The target is a CoA-binding protein from Bacteroidota.

Target sequence: MKNTLIVGATPNEDRYANKAAKRLVDAGHTIIPFGIKKGIVCGKKIINLWENFQDIHTVTLYVGPGRQKEYIKKIIEIKPERVIFNPGTENPDFKLQLEKAGIAYEESCTLVLLSLNKY

Starting nanobody, numbered sequentially along the chain: QVQLQESGGGLVQPGGSLTLSCAASGYIPNIYIVGWFRQAPGKENEGVAAIDVKKGQTTYADSVKGRFTISRDNAKDTVYLRMNSLKPEDTAIYYCASINADYKPPLFFDYWGQGTQVTVSS

Computed backbone of the complex, before any changes:
């Protein structure tokens, strides 16, 4: 079980972030949906103000590099085991900062990892 | 709308090889990932392999790693699944599917082919 912070969560079921949340729960993981949109994801209210999230194994990114800027230090401070850059979210500066902080990362699609049992 | 067509399935003996093709036609927008999936009788659909078509990065299910290879021919808009050392457990209908990057209103694996049967039997 890998507790997963979803950055860019949305109640819109057509979006990959919503589909990823559902697939994570179906695979037995807990999720924390975070983002600017209001709504419910997998029975949980989307958190709209950053908190000092506890016990986060994985951060999965569904926001572009520009929106990531305000979260880089915050994500490093919660010290996840890994950060996943989903397609279109790759950020060379963020990757460099994760390397300096000793935090693992990968450029992967969360849905693909789940589908291949590689999450 | 993109259309995906699988080919290359058939009957093969255990230990044999097949190469599946997934040809894309029609409107081919921002396809970032192509994946192969399979469904055996009475079982759920499972992912087999995927390729990021721009970066060339590949990912494999543990059950096929070392035996299967996914690749792309950019000139033909075709993705291949080379299957070696086939086992009876590999018997399934194989589907290819594509996924767009999540920077626009996306669908989960937006486009699917009709499937091609692979049977591994003595």
């Amino acid at each position: 079980m890998k507790n997963t912070l979803i950055v860019g969560a949305t109640p819109n079921e057509d979006r990959y972030a919503n589909k990823a949340a559902k697939r994570l729960v179906d695979a037995g993981h807990t999720i924390i949906p975070f983002g600017i949109k209001k709504g419910i994801v997998c029975g949980k209210k989307i958190i709209n103000l950053w908190e000092n999230f506890q016990d986060i194994h994985t951060v999965t990114l569904y926001v572009g590099p520009g929106r990531q800027k305000e979260y880089i230090k915050k994500i490093i401070e919660i010290k996840p085991e890994r950060v996943i850059f989903n397609p279109g979210t790759e950020n060379p500066d963020f990757k460099l900062q994760l390397e300096k902080a000793g935090i693992a990362y990968e450029e992967s699609c969360t849905l693909v990892l789940l589908s291949l049992n590689k999450y | 709308q993109v259309q995906l067509q699988e080919s290359g399935g058939g009957l093969v003996q255990p230990g044999g090889s097949l190469t599946l093709s997934c040809a894309a036609s029609g409107y081919i927008p921002n396809i970032y990932i192509v994946g192969w999936f399979r469904q055996a009788p009475g079982k759920e659909n499972e992912g087999v392999a995927a390729i990021d078509v721009k970066k060339g990065q590949t990912t494999y299910a543990d059950s096929v790693k070392g035996r299967f290879t996914i690749s792309r021919d950019n000139a033909k808009d075709t993705v291949y699944l080379r299957m070696n050392s086939l086992k009876p457990e590999d018997t399934a209908i194989y589907y290819c599917a594509s996924i767009n990057a999540d920077y626009k209103p996306p669908l989960f694996f937006d486009y699917w082919g009709q499937g091609t049967q692979v049977t591994v039997s003595s």

All structures and binding effects described here are computed predictions rather than measurements.

With the starting nanobody as the parent, Phe108→Leu in CDR3 keeps predicted affinity for the target near baseline. Phe108 rests against the target's Lys19 and Leu111, whereas leucine only grazes Asp14, Tyr16 and Lys19, and the binder's Pro106 comes away from target Tyr16. These lost contacts apparently contribute little. The mutation is not kept.

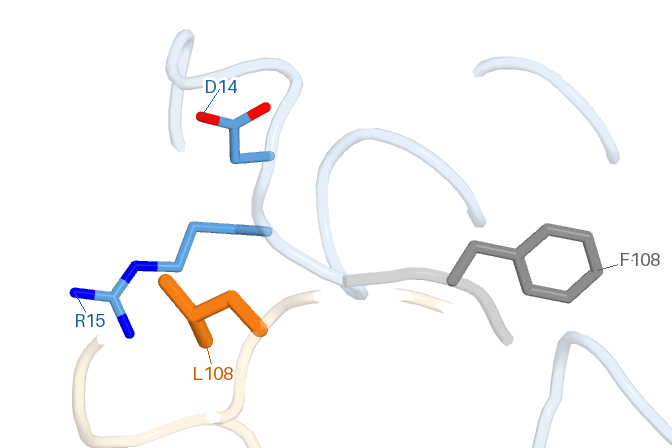
Phe108→Leu near target Asp14 and Arg15, with the parent overlaid on the new pose, the old side chain gray, the new one orange and target residues blue. Throughout, dashed lines are the polar contacts of just the one model drawn; the discussion ignores those that don't recur across predictions.

The Lys104→Ile/Leu107→Asn/Phe108→Gly/Phe109→Trp variant's affinity is predicted to rise above the parent's. Like the phenylalanine, Trp109 lies against target Val112, but it also packs against Ser115 and hydrogen bonds to it. In the binder's framework, Phe37 gains contact with that serine while Gly47 loses its backbone bond to it. Positions 107 and 108 give up a backbone bond to target Tyr16 and packing against Lys19 and Leu111, and neither residue at 104 has a stable partner. Tryptophan's larger, hydrogen-bonding ring is a plausible source of the gain, though it is not tested alone. This variant becomes the parent.

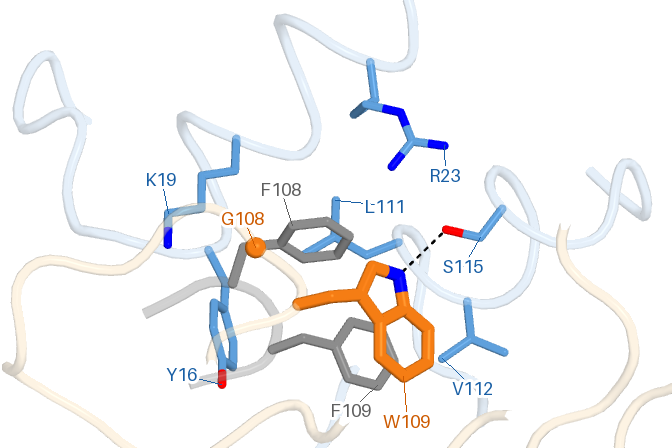
Phe108→Gly/Phe109→Trp with target Tyr16, Lys19, Arg23, Leu111, Val112 and Ser115.

The next change is Asn30→Ser/Pro105→Gly, and the modelled hold on the target is tighter. Position 30 in CDR1 has no lasting contact before or after. In CDR3, Pro105 only brushes target Asp14, while Gly105 forms a backbone-to-backbone hydrogen bond with Tyr16. Replacing proline frees the backbone, which may let the loop settle differently: binder Ile104 now reaches target Tyr62 and Val63. Elsewhere, binder Ile31 replaces Tyr32 against target Pro87, Asn100 loses its bond to target Tyr16, and Trp109 loses its packing against target Ser115. Both mutations carry forward.

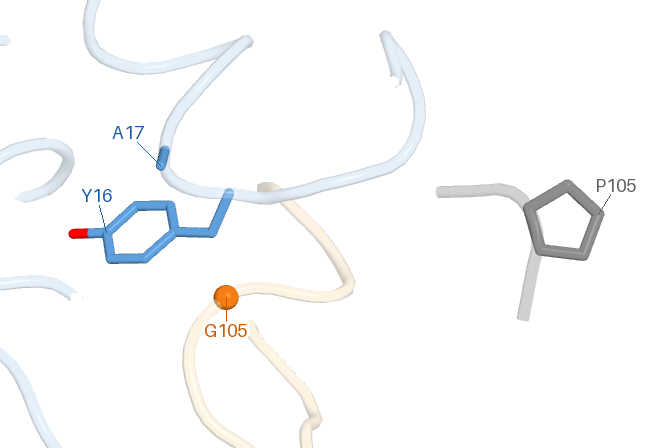
Pro105→Gly beside target Tyr16 and Ala17, with the parent overlaid on the new pose.

For the Asp110→Ala variant, predicted affinity improves greatly. This CDR3 aspartate forms a salt bridge with target Lys19, and alanine has no stable contact at all. Gains appear in CDR2, where Ala50 meets target Val112, Lys55 pairs with target Glu107 and Gln57 bonds to target Ser108. Meanwhile, binder Ile31 leaves target Pro87, and Ile104 leaves target Tyr62 and Val63. One inference is that holding a carboxylate here costs more, in lost hydration or in fit, than its salt bridge repays. Ala110 joins the parent.

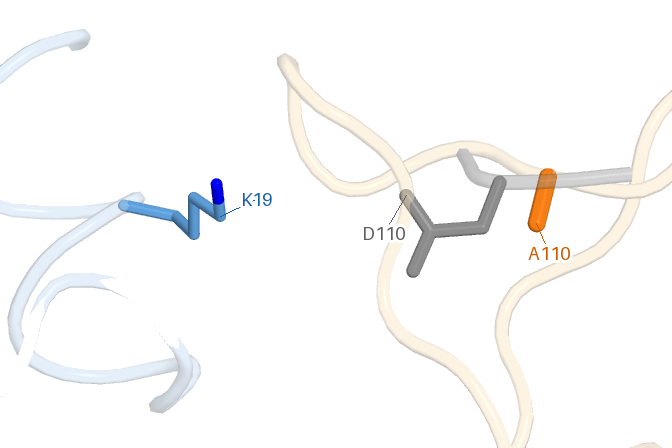
Asp110→Ala and target Lys19.

Relative to that parent, Ala50→Thr/Ile99→Thr/Ile104→Leu sharply lowers predicted affinity. Thr50 adds target Leu116 to its contact with Val112, but CDR3 loses packing. Thr99 only skims target Tyr16, and Leu104 only skims Arg15, where Ile104 lies across Arg15, Tyr16 and Lys19. Binder Gln57, Thr59 and Trp109 also lose contacts. Thinner hydrophobic cover around the target's tyrosine may explain the drop, and the parent stays.

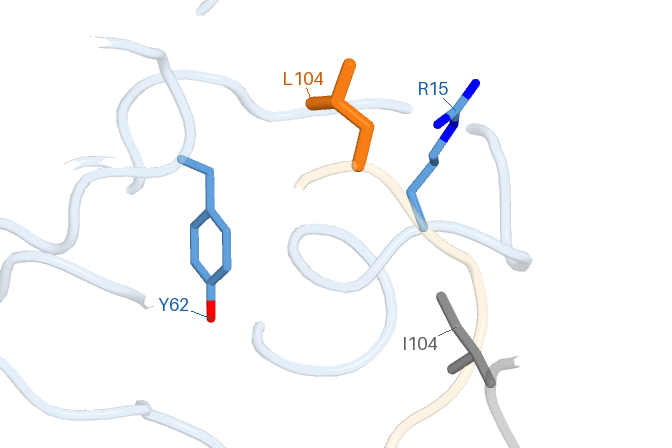
Ile104→Leu with target Arg15 and Tyr62, the parent overlaid on the new pose.

The Lys55→Tyr variant's affinity is expected to sink far below the parent's. Lys55 in CDR2 forms salt bridges with target Glu90 and Glu107. A neutral tyrosine cannot replace these, and it lies against target Tyr16 and Pro87 with the nanobody in a different pose. The positive charge therefore seems to help orient the binder. Lysine is retained.

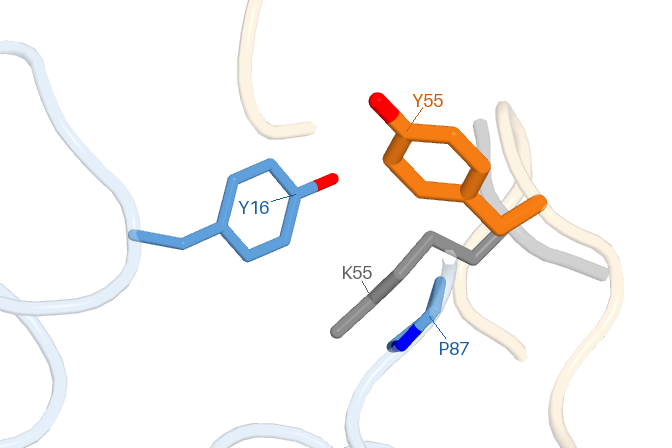
Lys55→Tyr with target Tyr16 and Pro87, the parent overlaid on the new pose.

With Ile104→Leu/Gly105→Ser, the computed hold on the target is much looser. Leucine again trades isoleucine's packing across target Arg15, Tyr16 and Lys19 for a glancing contact with Arg15. Ser105 merely brushes target Asp14, as glycine does Lys19. Binder Ile31 gains target Pro87, but Lys55 loses its bridge to target Glu107. The loop may need isoleucine's branching, glycine's flexibility or both. Neither mutation is kept.

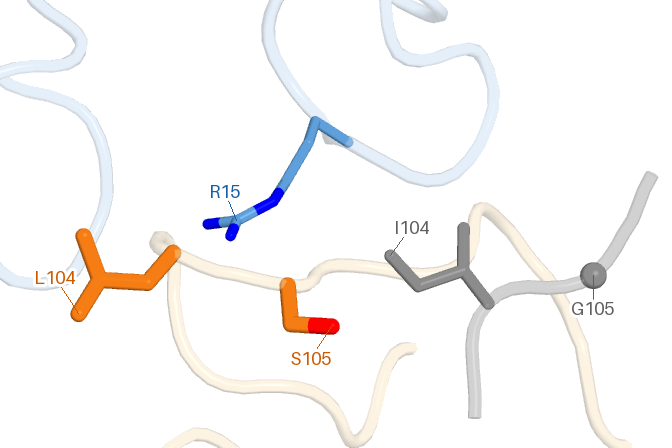
Ile104→Leu/Gly105→Ser near target Arg15, with the parent overlaid on the new pose.

For the Gln57→Ser variant, predicted affinity holds about steady. Gln57 in CDR2 hydrogen bonds to target Ser108 and the backbone of Glu107, and the shorter serine reaches neither. Those bonds seem to be worth little, perhaps because water can satisfy the same groups. The parent is unchanged.

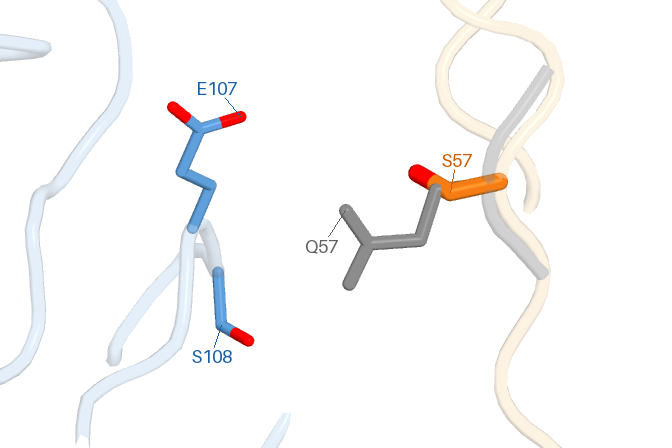
Gln57→Ser beside target Glu107 and Ser108.

With the parent as the baseline, Tyr32→Ile/Asp52→Asn/Gln57→Ile raises predicted affinity. Ile57 replaces glutamine's hydrogen bonds with packing against target Glu107, and Ile32 in CDR1 keeps tyrosine's contact with target Pro87. Position 52 has no stable partner either way, though removing its negative charge may suit a CDR2 that faces glutamates. The contributions cannot be separated, and all three mutations pass into the parent.

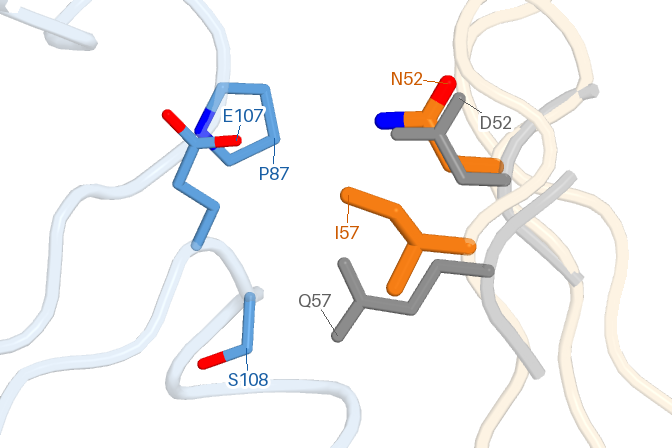
Asp52→Asn/Gln57→Ile with target Pro87, Glu107 and Ser108.

The Ile32→Asp/Ile33→Glu/Ile104→Ala/Gly105→Lys variant's modelled affinity falls far below the parent's. In CDR1, Asp32 loses target Pro87, and Glu33 keeps target Val112 but loses Cys109. In CDR3, neither Ala104 nor Lys105 engages the target. Contacts from binder Gly47, Ile57 and Asn100 also disappear. Charged or very short side chains are probably poor substitutes for isoleucines that cover nonpolar surface. The variant is set aside.

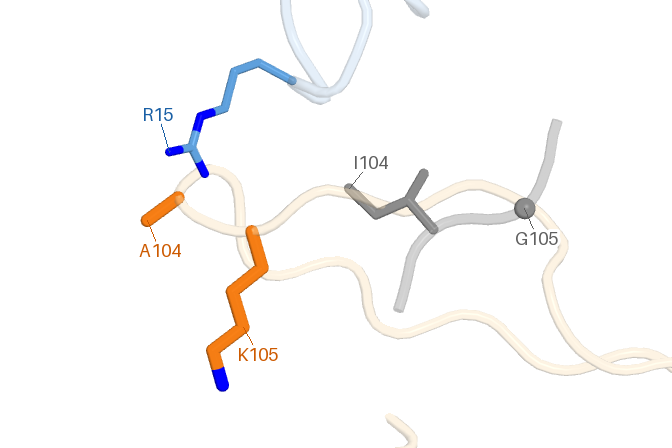
Ile104→Ala/Gly105→Lys near target Arg15, with the parent overlaid on the new pose.

After Lys55→Arg/Asn100→Leu, the predicted hold is neither clearly tighter nor looser. Arginine preserves the salt bridges to target Glu90 and Glu107, although it comes near the like-charged Lys95. Position 100 bonds to target Tyr16 through its backbone, which leucine can do as well as asparagine. A new backbone bond from binder Tyr103 to the same tyrosine brings no evident net benefit. The parent stays.

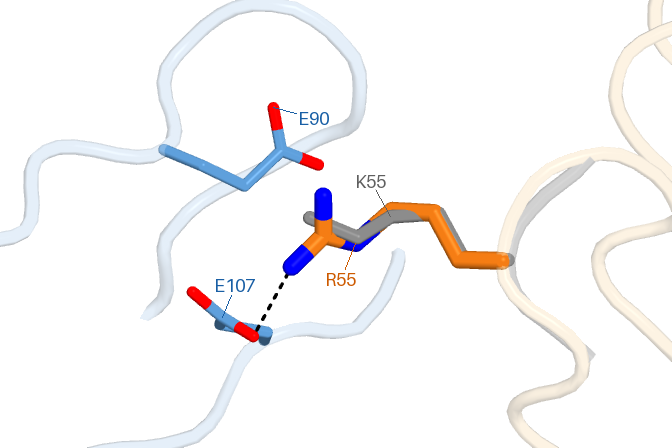
Lys55→Arg facing target Glu90 and Glu107.

For the Asn100→Phe/Gly105→Thr variant, computed affinity declines steeply. Phe100 keeps the backbone bond to target Tyr16, and Thr105 gains one to target Lys19. However, the binder's unmutated Ile104 loses its packing across Arg15, Tyr16 and Lys19. Added bulk at either position may reshape CDR3 and pull the isoleucine away. Both mutations are dropped.

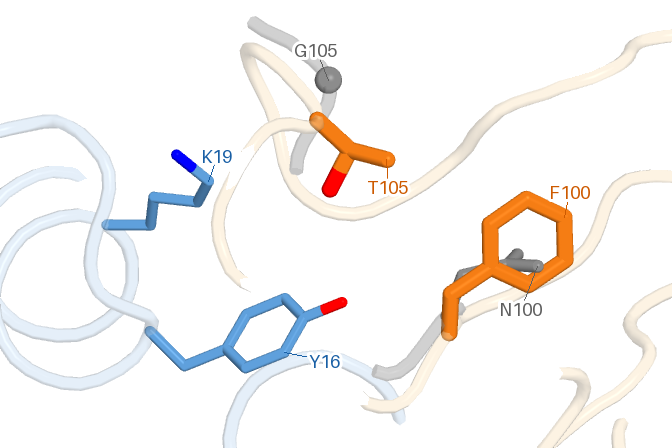
Asn100→Phe/Gly105→Thr with target Tyr16 and Lys19.

Against the same parent, Ile33→Val/Lys55→Arg leaves predicted affinity near baseline. The smaller Val33 loses target Cys109 but still covers Val112, and Arg55 again pairs with both target glutamates. Conserving hydrophobic character at 33 and positive charge at 55 appears sufficient. The variant is not carried forward.

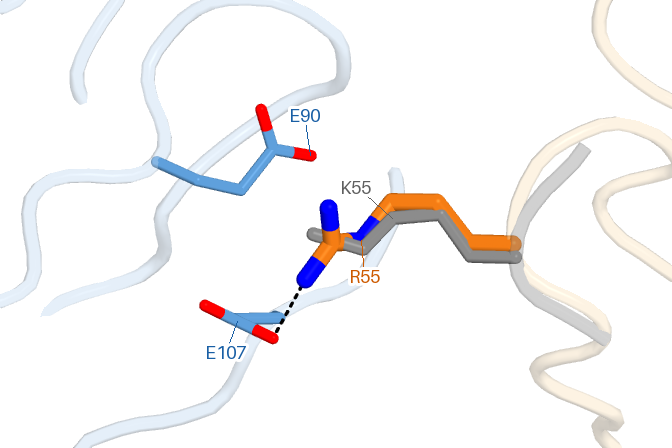
Lys55→Arg alongside target Glu90 and Glu107.

The Ile104→Gly/Asn107→Tyr/Ala110→Asp variant's affinity is predicted to sink below the parent's. Gly104 offers a backbone bond to target Lys19 in place of isoleucine's packing, and Tyr107 keeps asparagine's backbone bond to target Arg23. The restored Asp110 now bonds to target Tyr16. Binder Tyr103 gains target Asp14, while Gly105 takes over from Pro106 in bonding to target Lys19. The decline fits earlier signs that Ile104 helps and Asp110 hinders, although neither is isolated here. The parent stands.

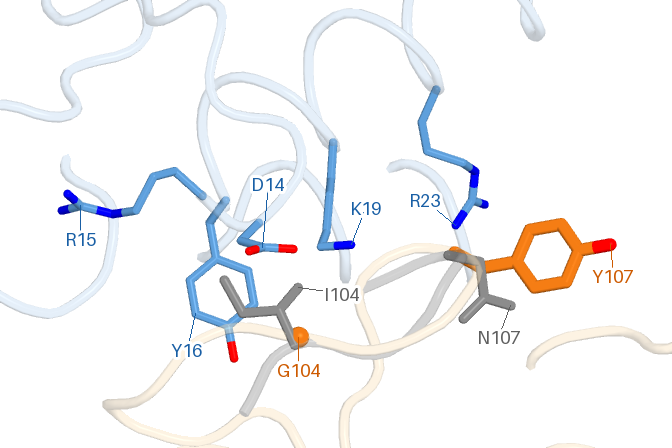
Ile104→Gly/Asn107→Tyr with target Asp14, Arg15, Tyr16, Lys19 and Arg23.

The change Ile99→Tyr/Tyr103→Trp/Ile104→Tyr/Gly105→Glu makes the modelled hold much looser. Tyr99 extends its contact beyond target Tyr16 to Cys109 and Leu111, but Trp103 and Tyr104 find no stable partner, and Glu105 sits near the like-charged target Asp14. In CDR2, Ala50 and Thr59 leave target Val112, and Ile57 leaves target Glu107. Repulsion and lost packing likely outweigh any gain at 99, and none of the mutations is kept.

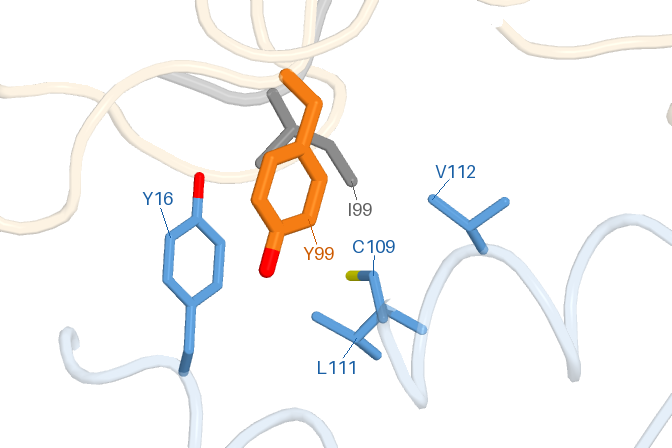
Ile99→Tyr among target Tyr16, Cys109, Leu111 and Val112.

For the Ile33→Gly/Asn52→Arg/Ile99→Gln variant, expected affinity declines. Unlike asparagine, Arg52 reaches the target, forming a salt bridge with Glu90, packing against Pro87 and Ser108, and bonding to the Ser108 backbone. Yet Gly33 abandons target Cys109 and Val112, and Gln99 only grazes target Tyr16 and nearby residues. The hydrophobic losses seem to exceed whatever arginine adds. The parent is retained.

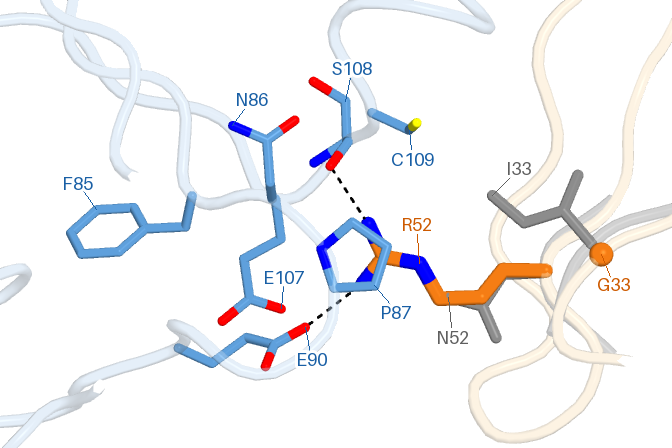
Ile33→Gly/Asn52→Arg with target residues including Pro87, Glu90, Ser108 and Cys109.

Compared with the parent, Ala50→His greatly lowers predicted affinity. Alanine in this CDR2 position touches target Val112, and histidine additionally reaches Leu116 and hydrogen bonds to Ser115. Its neighbors in the binder pay for this: Trp109 loses its own bond to that serine, Thr59 leaves target Val112 and Ile57 leaves target Glu107. The site probably has too little room for a ring, and alanine stays.

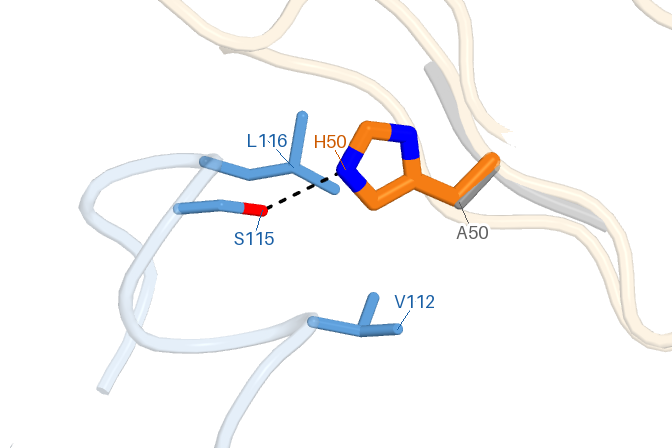
Ala50→His against target Val112, Ser115 and Leu116.

The Asn107→Asp/Gly108→Leu/Trp109→Leu variant's computed affinity drops far below the parent's. Leu109 loses tryptophan's grip on target Val112 and Ser115 and, like Leu108, only brushes target Tyr16. Asp107 exchanges the bond to target Arg23 for contacts with Arg15 and the Tyr16 backbone. The pose shifts, taking binder Ile33 and Ala50 off target Val112 and Ile57 off target Glu107. This stretch of CDR3 thus appears to help seat the other loops. The mutations are not kept.

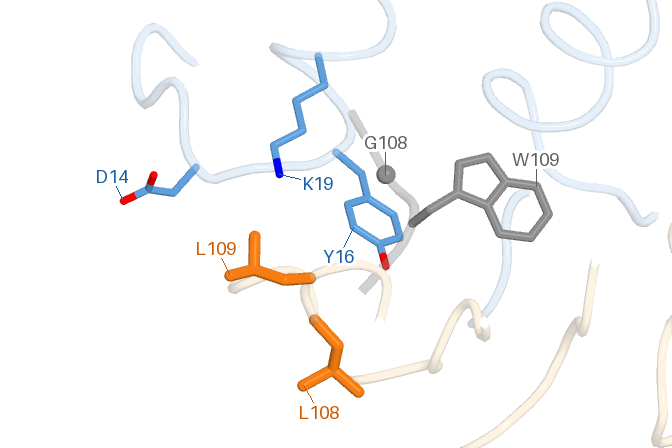
Gly108→Leu/Trp109→Leu near target Asp14, Tyr16 and Lys19, with the parent overlaid on the new pose.

The best design overall carries Asn30→Ser/Tyr32→Ile/Asp52→Asn/Gln57→Ile/Lys104→Ile/Pro105→Gly/Leu107→Asn/Phe108→Gly/Phe109→Trp/Asp110→Ala. It is predicted to bind far better than the starting nanobody, and its interface is modelled with confidence.

Final sequence: QVQLQESGGGLVQPGGSLTLSCAASGYIPSIIIVGWFRQAPGKENEGVAAINVKKGITTYADSVKGRFTISRDNAKDTVYLRMNSLKPEDTAIYYCASINADYIGPNGWAYWGQGTQVTVSS

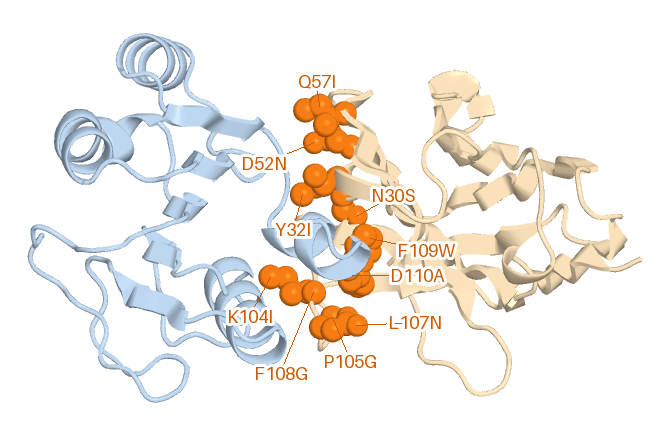
The final complex, with the target pale blue, the binder pale orange and side chains that differ from the start shown as orange spheres.

The predictions favor a binder that covers the target's helix at Val112, Ser115 and Leu116 with closely fitting side chains: an aliphatic residue at 33, a small alanine at 50 and tryptophan at 109, supported by Phe37, Thr59 and the Gly47 backbone. They favor lysine or arginine at 55, opposite target Glu90 and Glu107. Binder Ile32 and Ile57 add packing against target Pro87 and Glu107, and binder Asp62 pairs with target Lys118, though that pair is never varied.

Around target Arg15, Tyr16 and Lys19, the favored CDR3 has isoleucines at 99 and 104, glycine at 105 and alanine rather than aspartate at 110, with backbone hydrogen bonds from 100, 106 and 107, the last reaching target Arg23. Single mutations support the preferences at 50, 55 and 110, while the rest are inferred from combined changes. The predictions disfavor bulk at 50, loss of the charge at 55, polar replacements for the packing isoleucines and loop changes that dislodge Ile104. A new hydrogen bond or salt bridge is not expected to help when it costs that central packing.